Researcher: The target is a DUF1841 domain-containing protein from Leptospirillum: MNLFDRENQWRFSSIAQRKKVGPLEGEDQSIAELMDLHPELEPFWALGEGSASPQEVDGGIVNPFVHLMFHLQVQNQIEKEYPPEVKMAFLRLVEQGLSDHDALHAIIGVFADIAFRATRRAQTFDETEYVSSLSRLTVG

The starting binder is a nanobody, numbered sequentially along its chain: EVQLVESGGGLVQAGGSLRLSCAASGSGVRLSFVGWYRQAPGKQRVVVASIFSSGGTIYSNSVKGRFTISRDNAKNTVYLQMNSLKPEDTAVYYCWLDDGLGGFYWGQGTQVTVSS

Computed backbone of the complex, before any changes:
């Protein structure tokens, strides 16, 4: 999957506009609900595809669509149980005391770091490193 | 425009302690999800600890019980208290920030060297 695909970026901008008019269907409705959980990102959706391109700035990447994409990607991995280690890590972190939201963000942090390194190096996503890194997380 | 500055690294003997600080500055900075990664010589960068806006924390299994992450929101600063240090903790430690606005940032790193 290409997280920085221009087509996905336009889809998110379209969803942000359409959710203001009424309910959406299927995955678009799920995306709209996630957008509503992040009201601080609302100004960025109005910027459209021009603001969605990832840019490395001062040792970081600044792109509001990337944050939402990581949420959706990890939620899909848990729902589809693929890789199965993702749901296992999520359930373990929640059982150990994290809220669902914080457990998702712990996993997103691992996913994002590997995804950004792969993109910078023009390499495929290292699933083995991903699942290995997740197995090492524990709630303090 | 957010900048992360790590400090507190240095040389310490095994069994000793260090406290790392990460000061976040910049317009509109938010400490939504903040943590520490480390990169040992010749190895990939790995998660050490993270703290969430809720106050929840996670650790790598290798440091749990020895390291404590904490935050001071008034100073926009995150700390990593490292106790019972071992030579395998030798690494460059990086602060990272997910600001909840689509920004992901890393600092320049601070060297921690643990001698036996």
């Amino acid at each position: 999957m290409n997280l920085f695909d221009r087509e996905n970026q336009w889809r998110f901008s379209s969803i942000a506009q359409r959710k203001k008019v009424g309910p959406l269907e299927g995955e678009d409705q799920s995306i709209a609900e996630l957008m509503d959980l992040h009201p601080e990102l609302e100004p960025f959706w109005a910027l459209g595809e021009g603001s969605a391109s990832p840019q490395e700035v001062d040792g970081g990447i600044v792109n509001p669509f990337v944050h939402l994409m990581f949420h959706l990607q990890v939620q899909n991995q848990i729902e589809k149980e693929y890789p199965p280690e993702v749901k296992m890590a999520f359930l373990r972190l929640v059982e150990q005391g994290l809220s669902d939201h914080d457990a998702l963000h712990a996993i997103i942090g691992v996913f994002a770091d590997i995804a950004f390194r792969a993109t910078r190096r023009a390499q495929t996503f290292d699933e083995t490193e991903y699942v290995s890194s997740l197995s090492r997380l524990t709630v303090g | 425009e957010v900048q992360l500055v790590e400090s507190g690294g240095g040389l310490v003997q095994a069994g000793g302690s260090l406290r790392l600080s990460c000061a976040a500055s910049g317009s509109g900075v938010r400490l939504s999800f903040v943590g520490w990664y480390r990169q040992a010589p010749g190895k990939q960068r790995v998660v050490v600890a993270s703290i969430f806006s809720s106050g929840g924390t996670i650790y790598s299994n290798s440091v749990k019980g020895r390291f404590t992450i904490s935050r001071d929101n008034a100073k926009n600063t995150v700390y990593l208290q490292m106790n019972s240090l071992k030579p395998e903790d030798t690494a460059v430690y990086y602060c990272w920030l997910d600001d909840g606005l689509g920004g992901f940032y890393w600092g320049q790193g601070t060297q921690v060297t643990v001698s036996s």

Where does it sit?

Modeller: Against a largely helical surface around the target's Asp102 to Phe116. Its CDR2 region also pairs backbones with the target's tail, Arg136 to Gly140, and framework Arg45 forms a salt bridge with target Asp113. All structures and outcomes here are computed predictions, with no assay behind them.

Researcher: One candidate combines Ile58Leu in CDR2 and Leu101Trp in CDR3. Ile58 rests against target Leu98, Ala106, Leu137 and Val139, and Leu101 against Glu40 and Leu41. Does it hold on as well as before?

Modeller: No, it is predicted to hold on less well, with no reliable placement. Altered branching or added bulk could be responsible. The starting design remains the current lead.

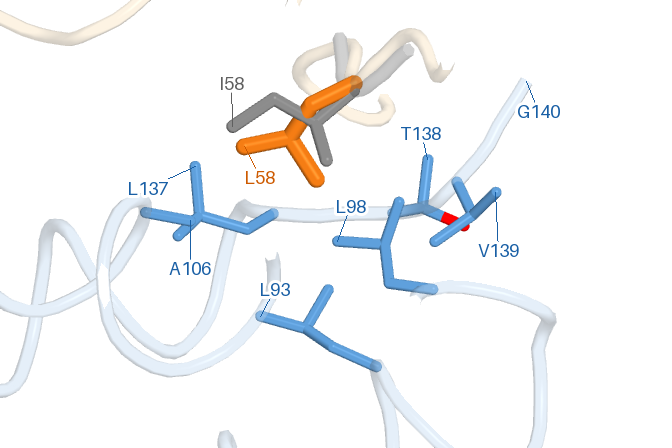
Ile58Leu near target Leu98, Ala106, Leu137 and Val139, with the old side chain gray, the new one orange and target residues blue. These views use one predicted model apiece and draw its polar contacts as dashes; a bond that most other predictions lack is treated as absent in the text.

Researcher: CDR3's Gly100 only grazes target His38, Glu40, Leu41 and His67. Does Gly100Gln strengthen, weaken or preserve binding?

Modeller: It strengthens it, by this estimate. Glutamine lies against target His105, probably filling space that glycine leaves empty. This becomes the current lead.

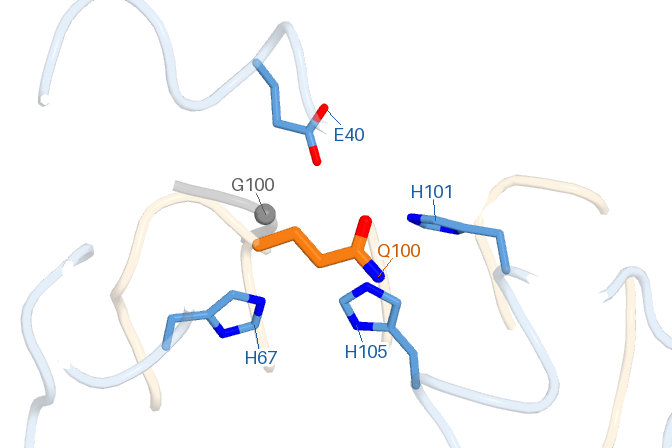
Gly100Gln with target Glu40, His67, His101 and His105.

Researcher: Gly102, also in CDR3, skims target Ile61 to Pro64 and His67. Should I expect Gly102Leu to boost binding?

Modeller: No, expect a decline. The binding geometry becomes uncertain; the loop may need glycine's small size or backbone freedom.

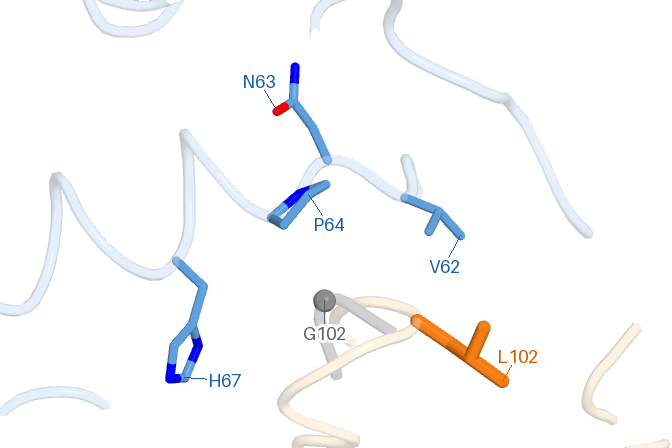
Gly102Leu with target Val62, Asn63, Pro64 and His67.

Researcher: CDR2's Phe52 sits against target Leu98, Asp102 and Ala106. Does Phe52Lys, together with Gly102Tyr at that lightly touching glycine, gain or lose affinity?

Modeller: It loses a great deal of predicted affinity and has no dependable pose. A charge on a partly nonpolar patch or a ring crowding CDR3 could each hurt.

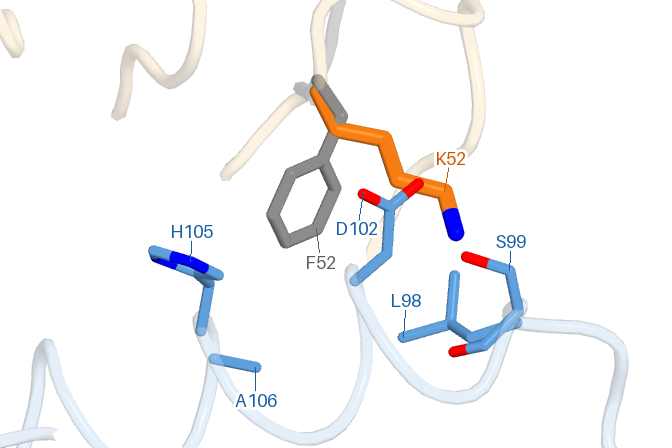
Phe52Lys, overlaid on the earlier design's pose, with target Leu98, Asp102 and Ala106.

Researcher: In CDR3, Trp96 leans on target Gly109, and Gly103 brushes Val62. Say whether Trp96Glu with Gly103Arg raises binding.

Modeller: It doesn't; it lowers predicted binding, and the placement is doubtful. Losing a broad ring against the helix or restricting the loop might explain it, but the effects are inseparable.

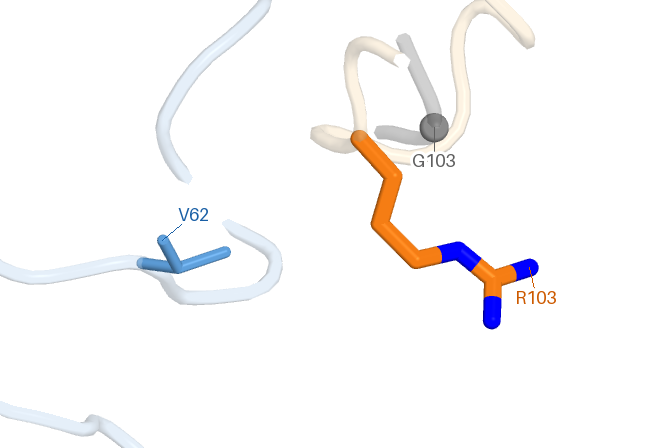
Gly103Arg beside target Val62.

Researcher: Take Phe52 again, on target Leu98, Asp102 and Ala106. How does Phe52Tyr compare with the current lead?

Modeller: It probably underperforms, and no clear pose emerges. Tyrosine adds only a hydroxyl, so the spot may have little tolerance for extra length or polarity.

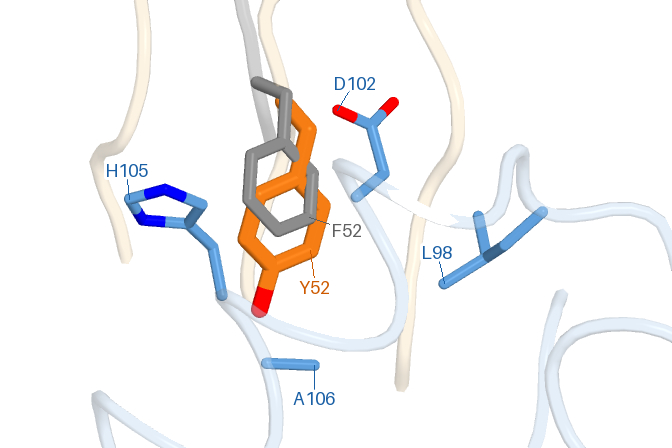
Phe52Tyr with target Leu98, Asp102, His105 and Ala106.

Researcher: CDR3's Tyr105 has no steady target contact in the current lead. Does Tyr105Glu hold on as well?

Modeller: No, the modelled hold is weaker and its geometry uncertain. Contacts don't explain this, though the tyrosine might support the loop's shape.

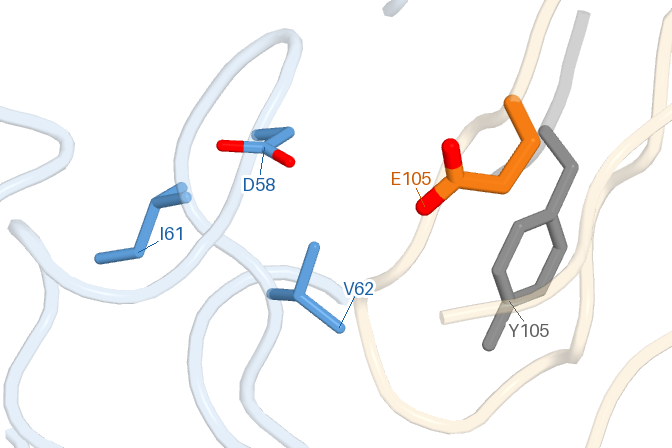
Tyr105Glu near target Asp58, Ile61 and Val62.

Researcher: What is your estimate for Phe52His, replacing the ring on target Leu98, Asp102 and Ala106?

Modeller: Binding weakens sharply, by this estimate, without a trustworthy pose. Histidine is smaller and more polar, suggesting that aromaticity alone is insufficient.

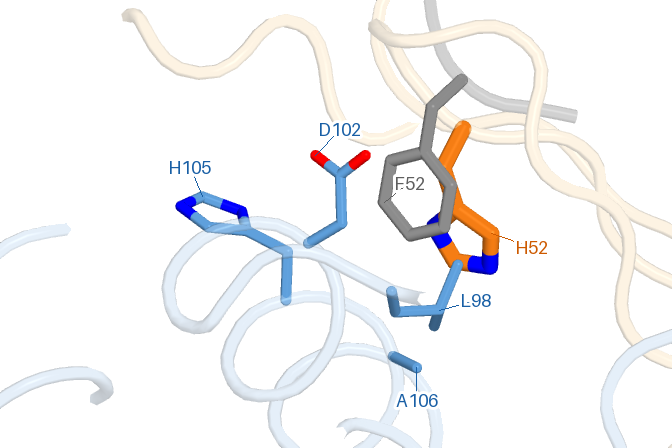
Phe52His with target Leu98, Asp102, His105 and Ala106.

Researcher: Should I expect a boost from Phe52Met, on that same patch?

Modeller: No, expect a decline, with the complex poorly defined. Methionine is hydrophobic but flexible, so phenylalanine's flat, rigid shape probably matters too.

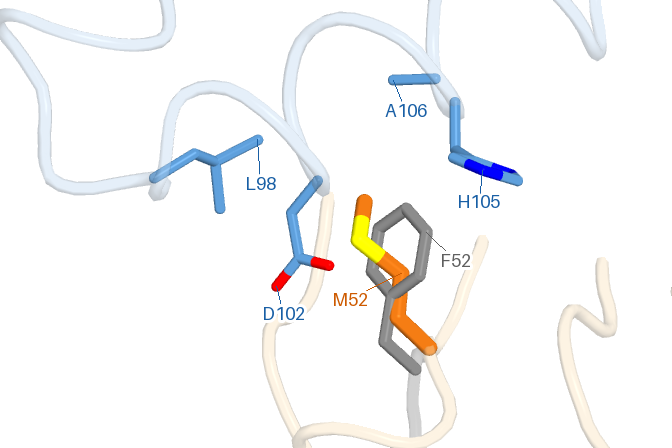
Phe52Met with target Leu98, Asp102, His105 and Ala106.

Researcher: In CDR2, Gly56 grazes target Leu98, while Tyr59 makes a backbone hydrogen bond with Thr138 and lies against Gly140. Does Gly56Asn with Tyr59Lys gain or lose affinity?

Modeller: Neither, as predicted, so the current lead stays. Asn56 settles against target Leu98. Lys59 keeps both of tyrosine's contacts and adds a hydrogen bond to Gly140's backbone, as does binder Thr57. Binder Ile58 trades target Leu137 for Val139, and binder Lys64 stops packing against Thr138. Gains and losses may cancel.

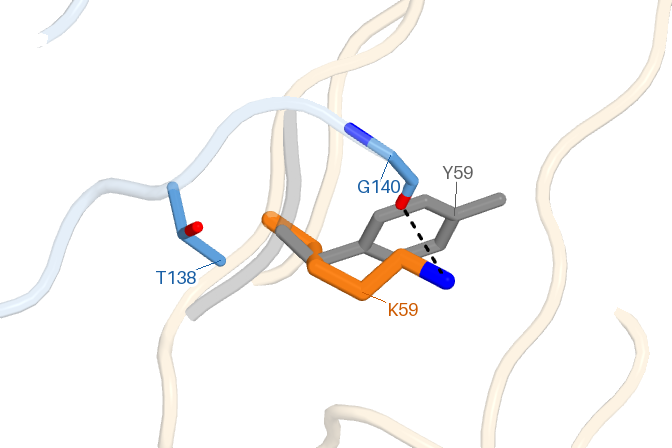
Tyr59Lys with target Thr138 and Gly140.

Researcher: Binder Ile58 nestles among target Leu98, Ala106 and Leu137. Say whether Ile58Asn raises binding.

Modeller: It doesn't; predicted binding falls steeply, and no convincing pose remains. An amide among these nonpolar side chains would probably give up water without finding hydrogen-bond partners.

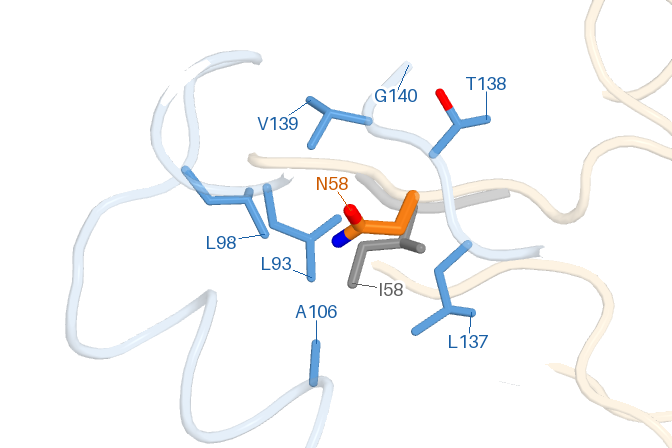
Ile58Asn, overlaid on the earlier design's pose, with target Leu98, Ala106, Leu137 and Val139.

Researcher: Binder Leu101 rests on target Glu40. Evaluate Leu101Arg against the current lead.

Modeller: It probably outperforms it, and becomes the current lead, keeping Gln100. Arginine only brushes target Glu40, Pro64 and His67. Its positive charge may suit the acidic neighbourhood, but no salt bridge appears, so the contacts leave the gain unexplained.

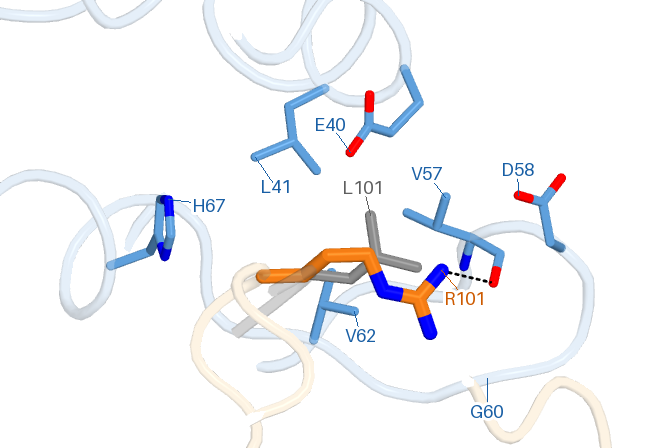
Leu101Arg with target Glu40, Leu41, Asp58 and His67.

Researcher: Phe52Leu and Arg101Gly replace the ring on target Leu98, Asp102 and Ala106 and that lightly touching arginine. Does this candidate hold on as well?

Modeller: No, it is predicted to hold far less well, with no settled placement. Removing the ring and removing the charge could both contribute.

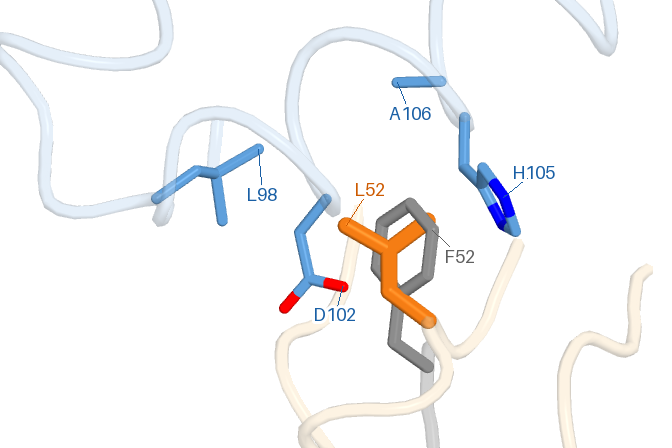
Phe52Leu with target Leu98, Asp102, His105 and Ala106.

Researcher: Binder Gly102 now just skims target Asn63 and His67. Does Gly102His strengthen, weaken or preserve binding?

Modeller: It weakens it greatly, by this estimate. Histidine does reach target Phe44 and forms a backbone hydrogen bond with Asn63, so the new contacts don't account for the drop. As with leucine, a side chain here may strain the loop.

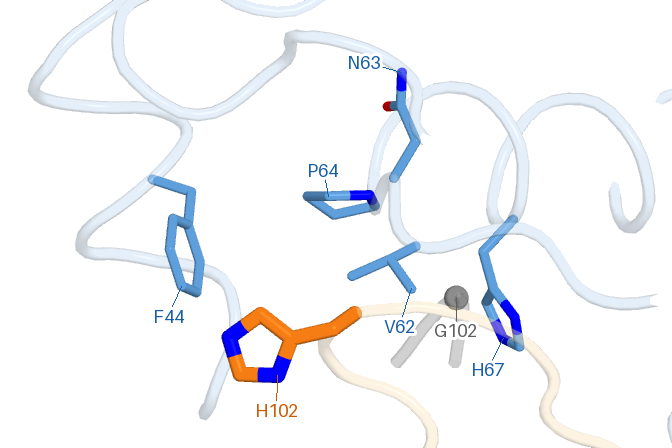
Gly102His with target Phe44, Asn63, Pro64 and His67.

Researcher: Binder Phe52 still covers target Leu98, Asp102 and Ala106, and Gln100 lies against His105. Should I expect a boost from Phe52Val with Gln100Asn?

Modeller: No, expect a large decline. Asn100 hydrogen-bonds to target His67 and His105, and the framework gains contacts with Asp126 and Arg117. But valine keeps only Asp102, while binder Phe33 and Ile58 both lose Ala106. The lost nonpolar packing plausibly outweighs the gains, although neither replacement is isolated.

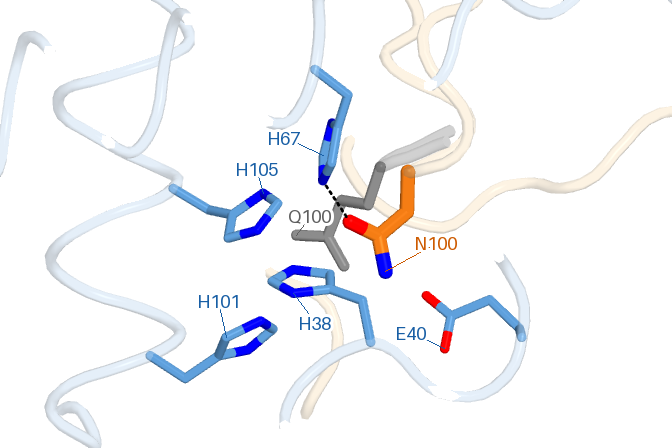
Gln100Asn with target Glu40, His67, His101 and His105.

Researcher: CDR1's Phe33 presses on target His105 and Ala106, and Gly56 grazes Leu98. Does Phe33Gln with Gly56Ser gain or lose affinity?

Modeller: It gains predicted affinity and becomes the current lead. Gln33 only brushes target His105 and Ala106, Ser56 lightly touches Leu98 and Asp102, and binder Phe52 loses Leu98. With packing reduced, the contacts offer no clear explanation, and neither replacement can take the credit alone.

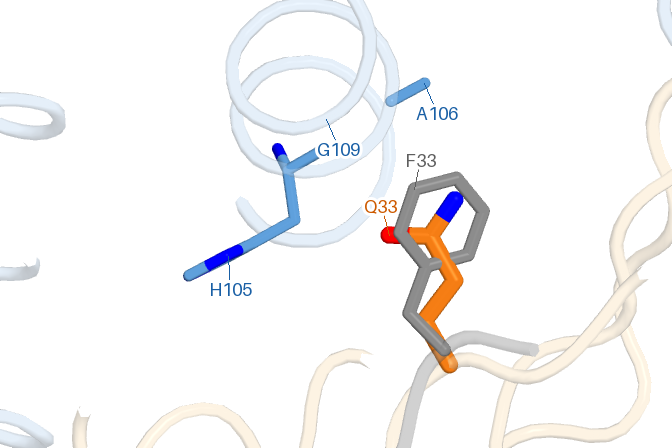
Phe33Gln with target His105, Ala106 and Gly109.

Researcher: Binder Tyr59 pairs backbones with target Thr138 and rests on Gly140, while Tyr105 still lacks a steady contact. Say whether Tyr59Gly with Tyr105Leu raises binding.

Modeller: It doesn't; it lowers it in the prediction. Gly59 keeps the backbone bond but loses Gly140, and Leu105 finds no steady partner. Binder Lys64 lets go of target Thr138 and Val139, and binder Gln44 loses its hydrogen bond to Arg121. Glycine may loosen the pairing with the tail, though Tyr105Leu could contribute.

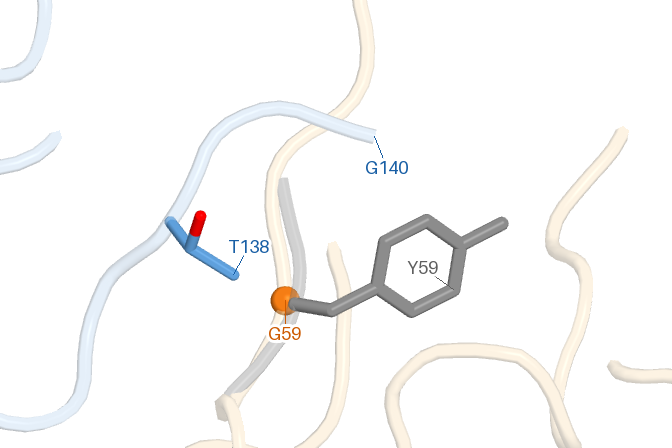
Tyr59Gly with target Thr138 and Gly140.

Researcher: Which design is best overall?

Modeller: The one carrying Phe33Gln, Gly56Ser, Gly100Gln and Leu101Arg. It is predicted to bind far better than the start, with a confidently modelled interface: EVQLVESGGGLVQAGGSLRLSCAASGSGVRLSQVGWYRQAPGKQRVVVASIFSSGSTIYSNSVKGRFTISRDNAKNTVYLQMNSLKPEDTAVYYCWLDDQRGGFYWGQGTQVTVSS

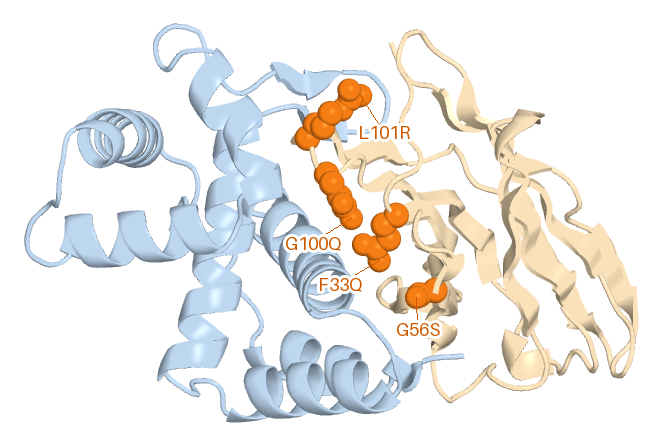
The final complex, with the target pale blue, the binder pale orange and side chains that differ from the start as orange spheres.

Researcher: What does this target want from a binder?

Modeller: The predictions favor hydrophobic, well-fitting side chains around target Ala106: phenylalanine at binder position 52, which also meets Asp102, and isoleucine at 58, which reaches Leu98 and Val139. In CDR3, they favor glutamine at 100 against target His105, arginine over leucine at 101, and glycine at 102. Small or polar residues are accommodated at 33 and 56, where glutamine and serine help as a pair.

The modelled interface also rests on backbone pairing of binder Thr57, Tyr59 and Asn61 with the target's tail, and on Trp96 against target Gly109. Binder Phe104 lies on target Phe70, Ala112 and Phe116, Ser54 hydrogen-bonds to Asp102, and Arg45 bridges to Asp113, though no candidate varies those three.

The predictions argue against replacing binder Phe52, even conservatively, or placing a polar amide at 58, bulk at 102 or glutamate at 105. Extra contacts alone do not signal stronger predicted binding.